# Designing a minibinder against a DUF1858 protein

The target was a bacterial DUF1858 domain-containing protein.

Target sequence: METLEDYLNRGIKEIIDSHPQVMDILNDYGIGCGACDVGTCLLKDIVSLHPISKEQEQALMNRIAAVL

Starting binder: PSLEELLEEGKRLMREELEEFREMAREIRENAGGMSAEEERLAVRSAAAFIFDRINAIPGKYYRKLASDPALVEELVRALHEVHRRMREVVNQ

The two are predicted to dock like this:
Amino acid sequence: METLEDYLNRGIKEIIDSHPQVMDILNDYGIGCGACDVGTCLLKDIVSLHPISKEQEQALMNRIAAVL
Amino acid sequence: PSLEELLEEGKRLMREELEEFREMAREIRENAGGMSAEEERLAVRSAAAFIFDRINAIPGKYYRKLASDPALVEELVRALHEVHRRMREVVNQ
């Protein structure tokens, strides 16, 4: 069983290939999924290096976990 | 230039962007008078997002050139992830 923690350490292209809804979720919070040209940015880095509130970050993570 | 020289160029460019981010974060924090803690946190993360976009474009400049040697591509990706880790350290100060 894979957890959210497992996906946090996964490259963004791999995640979106298997769970395309994640791209829309990130876009809803103003996070562009196309910022990483080769798709190797880890999900945890994408989330932690963007200016979203702590409440928005928790909501984002909950939404991602729900579609995994 | 050799494949190894291209790899080192990519690494150097990423390290230069990391140093720029460190300077931006330091300046934000030194000039944070009047900011709440949350405002300061978001300002540093805004600078991080700006530099993150620039850093993440660097491997794309080298990926195809290094493609014949997967070990060098892997090293470029590891260098990218190390820079991201260093950025998270700055953000969490």

Every structure and every verdict on binding here was computed, not measured.

## Opposite target Thr40, Asp45 and Glu57

The first candidate carried H81W, in the binder's third helix. His81 had hydrogen-bonded to the backbone of target Thr40 and rested against target Leu42. The mutation was computed to be unfavorable, so the starting design remained the parent, the best design so far. Tryptophan kept both interactions, which left the loss unexplained.

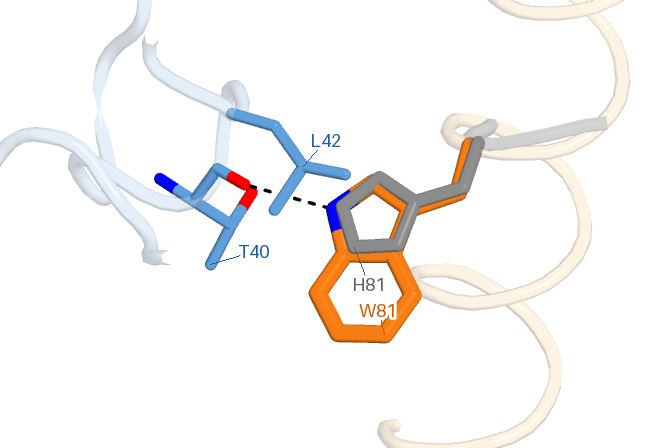
H81W beside target Thr40 and Leu42, with the old side chain gray, the new one orange and target residues blue. Here and below, any dashes link polar atoms that lie close in one sampled model; the description keeps to bonds found in a majority of the models.

Next came R41Q, in helix 2. Arg41 had reached the target's Glu57 through a salt bridge, its Ile52 backbone through a hydrogen bond, and its Lys54 by packing. This candidate was predicted to bind worse. Glutamine, shorter and uncharged, found no lasting partner, which probably accounted for the decline.

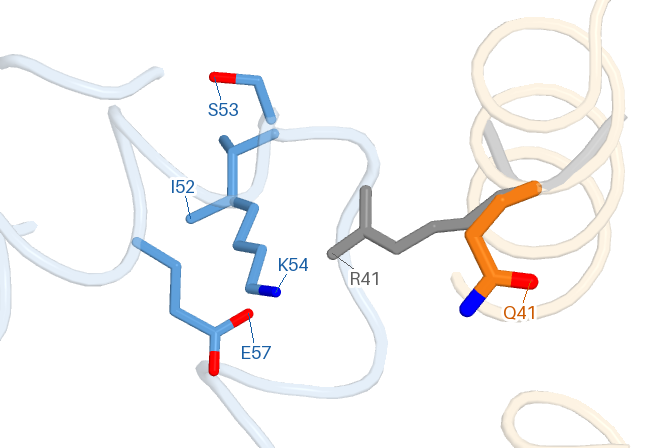
R41Q beside target Ile52, Lys54 and Glu57.

G60A/R88F changed both helices. Binder Gly60 had grazed target Asp37 and Val38, while binder Arg88 formed a salt bridge with target Asp45 and lay against Ser48 and Leu49. The pair underperformed in silico. Ala60 made no stable contact, and Phe88 kept only target Ser48. The missing salt bridge was a plausible cause, though neither mutation was tested alone.

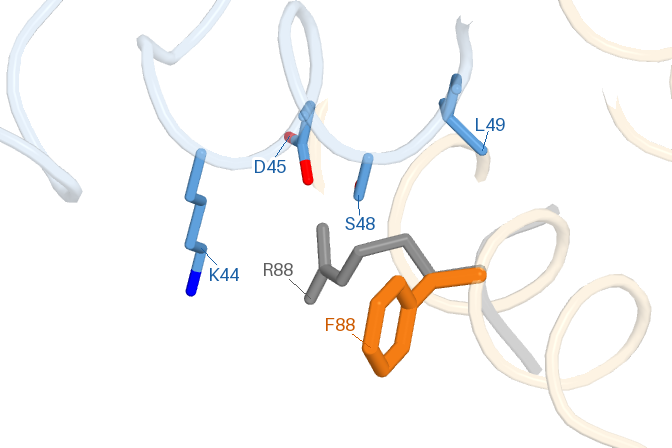
R88F beside target Lys44, Asp45, Ser48 and Leu49.

What about P59F, at a helix 2 proline that only brushed target Val38? It was predicted to improve binding, and the candidate became the parent. Phe59 settled against target Val38 and Thr40, so the likely benefit was fuller coverage of that loop by a large hydrophobic ring.

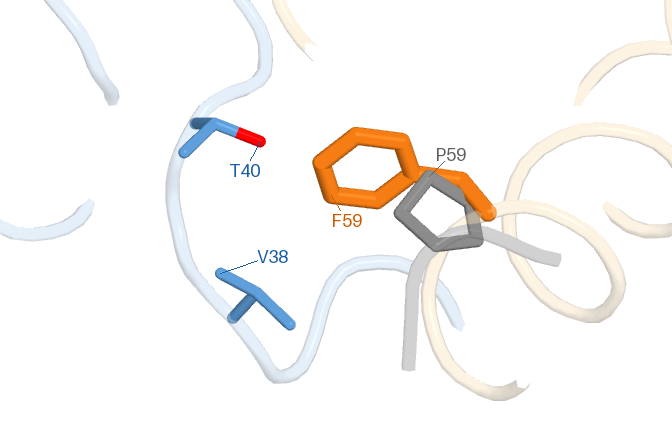
P59F beside target Val38 and Thr40.

## Along the target from Val38 to Glu57

In R45I/Y63S, the outgoing Arg45 had hydrogen-bonded to the target backbone at Val47, Ser48 and His50 and paired with target Glu57. Binder Tyr63 had leaned on target Val38. The candidate was predicted to bind far worse. Ile45 touched target Leu49, His50 and Pro51 without any of those polar bonds, Ser63 had no steady partner, and binder Ala48 and Ala49 lost interactions with target Leu49. Losing the arginine's network probably mattered, although the two effects could not be separated.

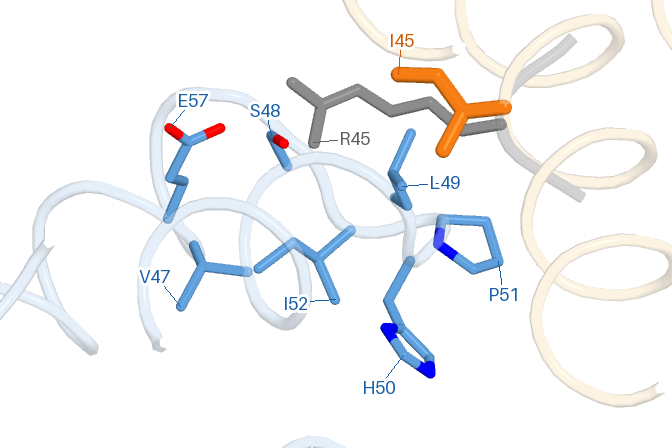
R45I beside target Val47 through Ile52, and Glu57.

Then came L42M/R88Y. Binder Leu42 had sat against target Pro51 and Ile52, and binder Arg88 against target Lys44, Ser48, Leu49 and its salt-bridge partner Asp45. The combination was computed to be strongly unfavorable. Met42 preserved the leucine's contacts, but Tyr88 reached only target Ser48. Suspicion again fell on the lost charge pair, without proof.

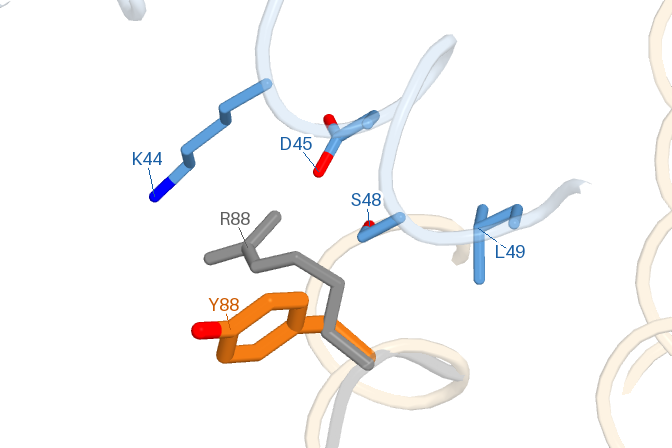
R88Y beside target Lys44, Asp45, Ser48 and Leu49.

## Where helix 3 met the target

H81Q returned to the histidine that bonded to the target's Thr40 backbone and touched its Leu42. This candidate underperformed the parent in silico. Glutamine retained both interactions, as tryptophan had, so the contacts again offered no explanation.

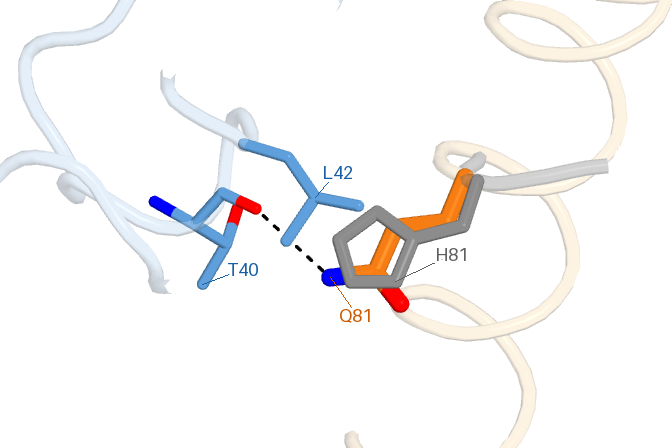
H81Q beside target Thr40 and Leu42.

H81V put a small, branched side chain in place of that same histidine. It was predicted to impair binding severely. Val81 lost the hydrogen bond and scarcely reached target Leu42. Together, the three replacements suggested that keeping the bond and the packing limited the damage, while histidine's particular shape fitted best.

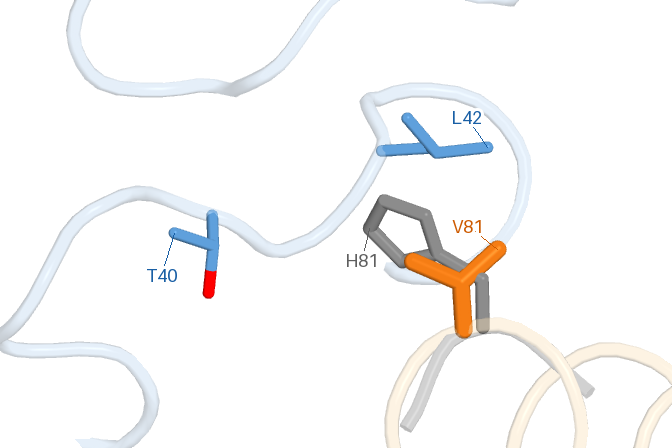
H81V beside target Thr40 and Leu42.

Y63H/H84F exchanged two rings. Binder Tyr63 had contacted target Val38, and binder His84 target Cys41 and Asp45. The candidate was predicted to bind better, and both mutations were carried forward. His63 stayed on target Val38, while Phe84 lay against target Asp45 and Leu49. A hydrophobic ring beside leucine made chemical sense, but this comparison could not credit either mutation.

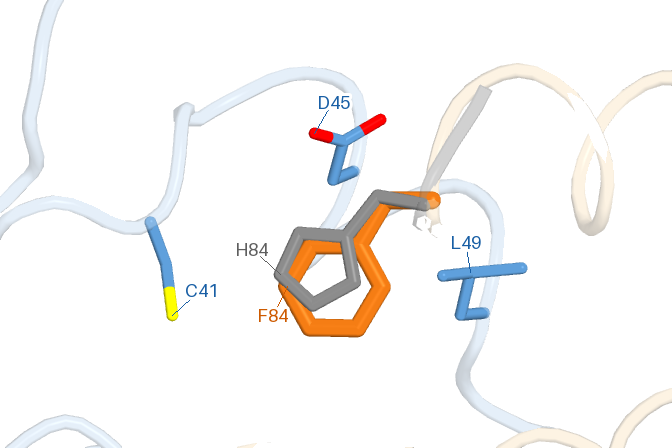
H84F beside target Cys41, Asp45 and Leu49.

## The face of helix 2

R41E/D53E introduced two glutamates. Binder Arg41 had engaged target Ile52, Lys54 and Glu57, and binder Asp53 had touched target Ala35. The pair was computed to be unfavorable. Glu41 formed a salt bridge with target Lys54 but gave up the arginine's other partners, and Glu53 only skimmed target Ala35. Apparently the new charge pair did not repay those losses.

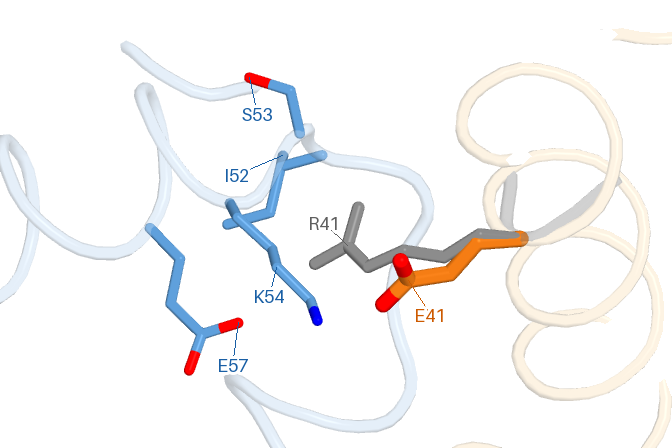
R41E beside target Ile52, Lys54 and Glu57.

R41W/N56I replaced the same arginine along with binder Asn56, which had rested on target Ala35 and Cys36. This candidate was predicted to bind worse. Trp41 kept only target Lys54, and Ile56 met target Cys36 and Cys41. Bulk seemed a poor substitute for the arginine's polar bonds, though N56I may have contributed.

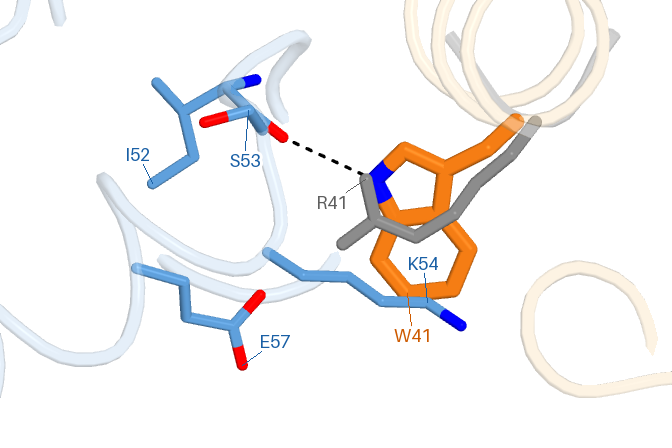
R41W beside target Ile52, Lys54 and Glu57.

S46Y enlarged a serine that sat against target Pro51. Predicted binding was essentially unchanged, and the parent stayed. Tyrosine touched the same proline, so its extra size apparently found little to do.

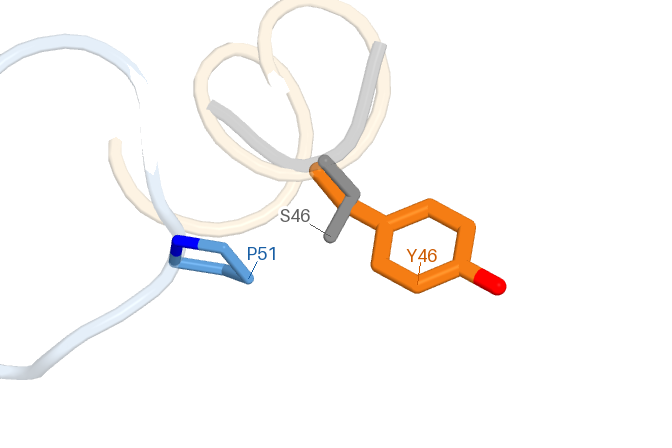
S46Y beside target Pro51.

F52M altered a residue nestled among target Cys36, Cys41, Ile46, Leu49 and His50. It underperformed in silico. Methionine picked up target Asp45 but lost target Cys36 and His50. A broad, rigid ring probably filled this largely hydrophobic patch better than a flexible chain.

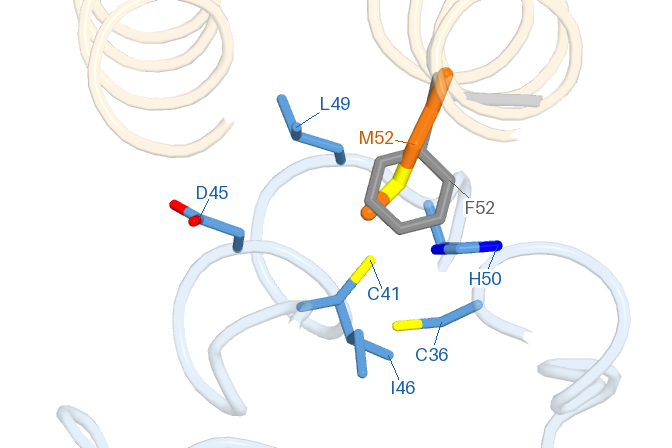
F52M among target Cys36, Cys41, Asp45, Ile46, Leu49 and His50.

## Around target Thr40, Leu49 and Ile52

Over in helix 3, L80Q replaced a leucine that made only glancing contact with target Thr40. The mutation was computed to be favorable and joined the parent. Gln80 hydrogen-bonded to that threonine, and binder Val77 came back into contact with it. Offering a polar partner to a polar residue was the likely gain.

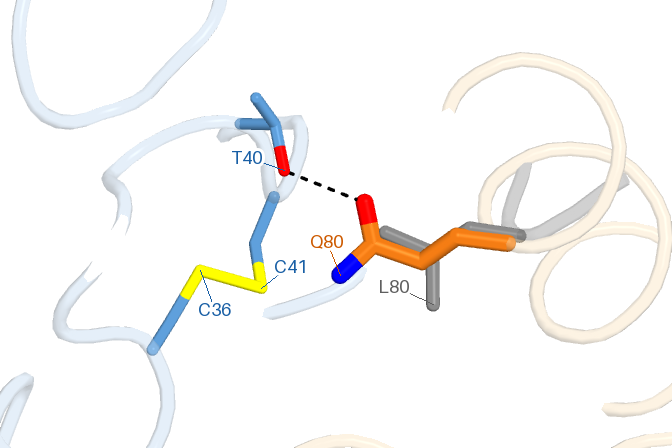
L80Q beside target Cys36, Thr40 and Cys41.

R41Q/V77A trimmed that valine on target Thr40 and changed the arginine facing target Ile52, Lys54 and Glu57. The pair was predicted to impair binding. Neither new side chain held a stable contact. R41Q alone had been unfavorable in an earlier parent, so any added cost of V77A remained uncertain.

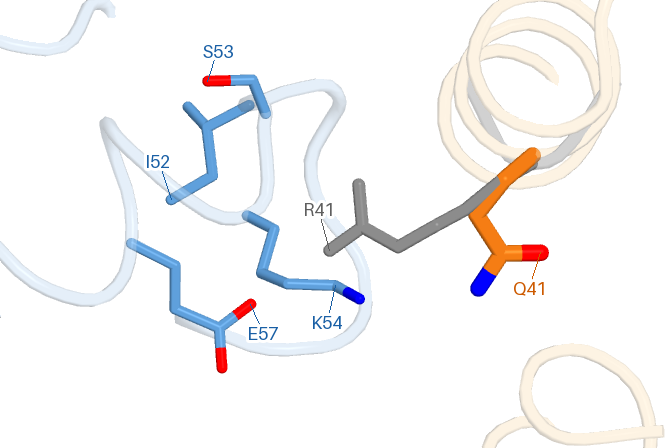
R41Q beside target Ile52, Lys54 and Glu57.

F84H restored the original histidine where phenylalanine had touched target Asp45 and Leu49. It came out about level in silico, and the parent kept Phe84. His84 rested on target Cys41 and Asp45, so either ring seemed to serve. That hinted that Y63H had contributed to the earlier joint gain, although Gln80 had since changed the binder.

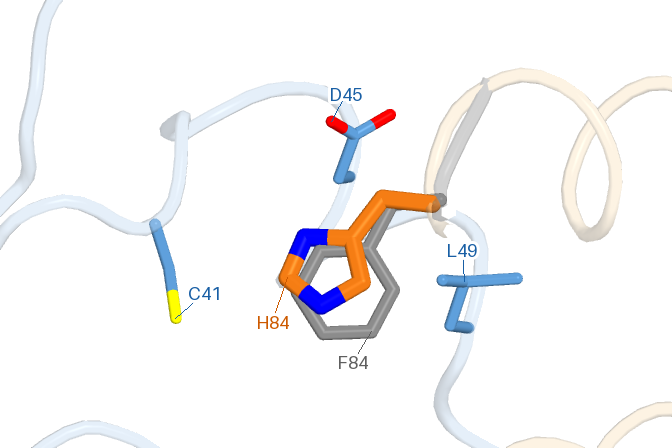
F84H beside target Cys41, Asp45 and Leu49.

L42W/V77I enlarged binder Leu42, on target Pro51 and Ile52, and binder Val77, on target Thr40. The pair was computed to be roughly neutral and was not kept. Both residues retained their partners, suggesting that there was room for more bulk but little reward.

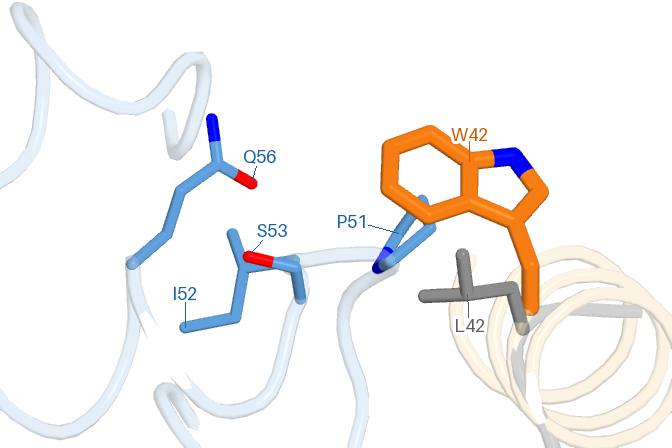
L42W beside target Pro51, Ile52, Ser53 and Gln56.

## The whole interface

The best design carried P59F/Y63H/L80Q/H84F. It was predicted to bind far better than the start, and its interface was modelled with confidence.

Final binder: PSLEELLEEGKRLMREELEEFREMAREIRENAGGMSAEEERLAVRSAAAFIFDRINAIFGKYHRKLASDPALVEELVRAQHEVFRRMREVVNQ

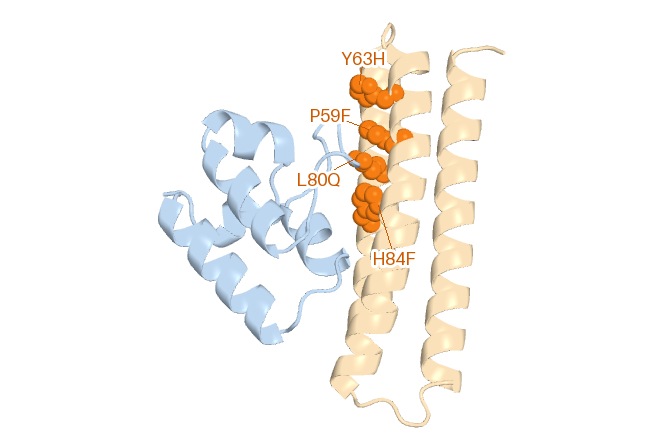
The final complex, with the target pale blue, the binder pale orange and side chains that differ from the start as orange spheres.

So what did this target want? On binder helix 2, the predictions favored arginines at 41 and 45, long enough to reach both target Glu57 and the nearby backbone. They favored phenylalanine at binder 52, in the patch around target Ile46 and Leu49, and at binder 59, over target Val38 and Thr40. Histidine at binder 63 kept a ring against that valine, though its own contribution was never isolated.

On helix 3, the predictions favored hydrogen bonds to target Thr40 from binder Gln80 and His81, and probably an arginine at binder 88 to pair with target Asp45. Binder position 84 accepted either histidine or phenylalanine.

Extra bulk at binder 46, or at 42 and 77 together, brought no predicted gain. The changes to avoid, by these predictions, were replacing His81, giving up the ring of Phe52, and trading the binder's interface arginines for side chains unable to reproduce their polar bonds.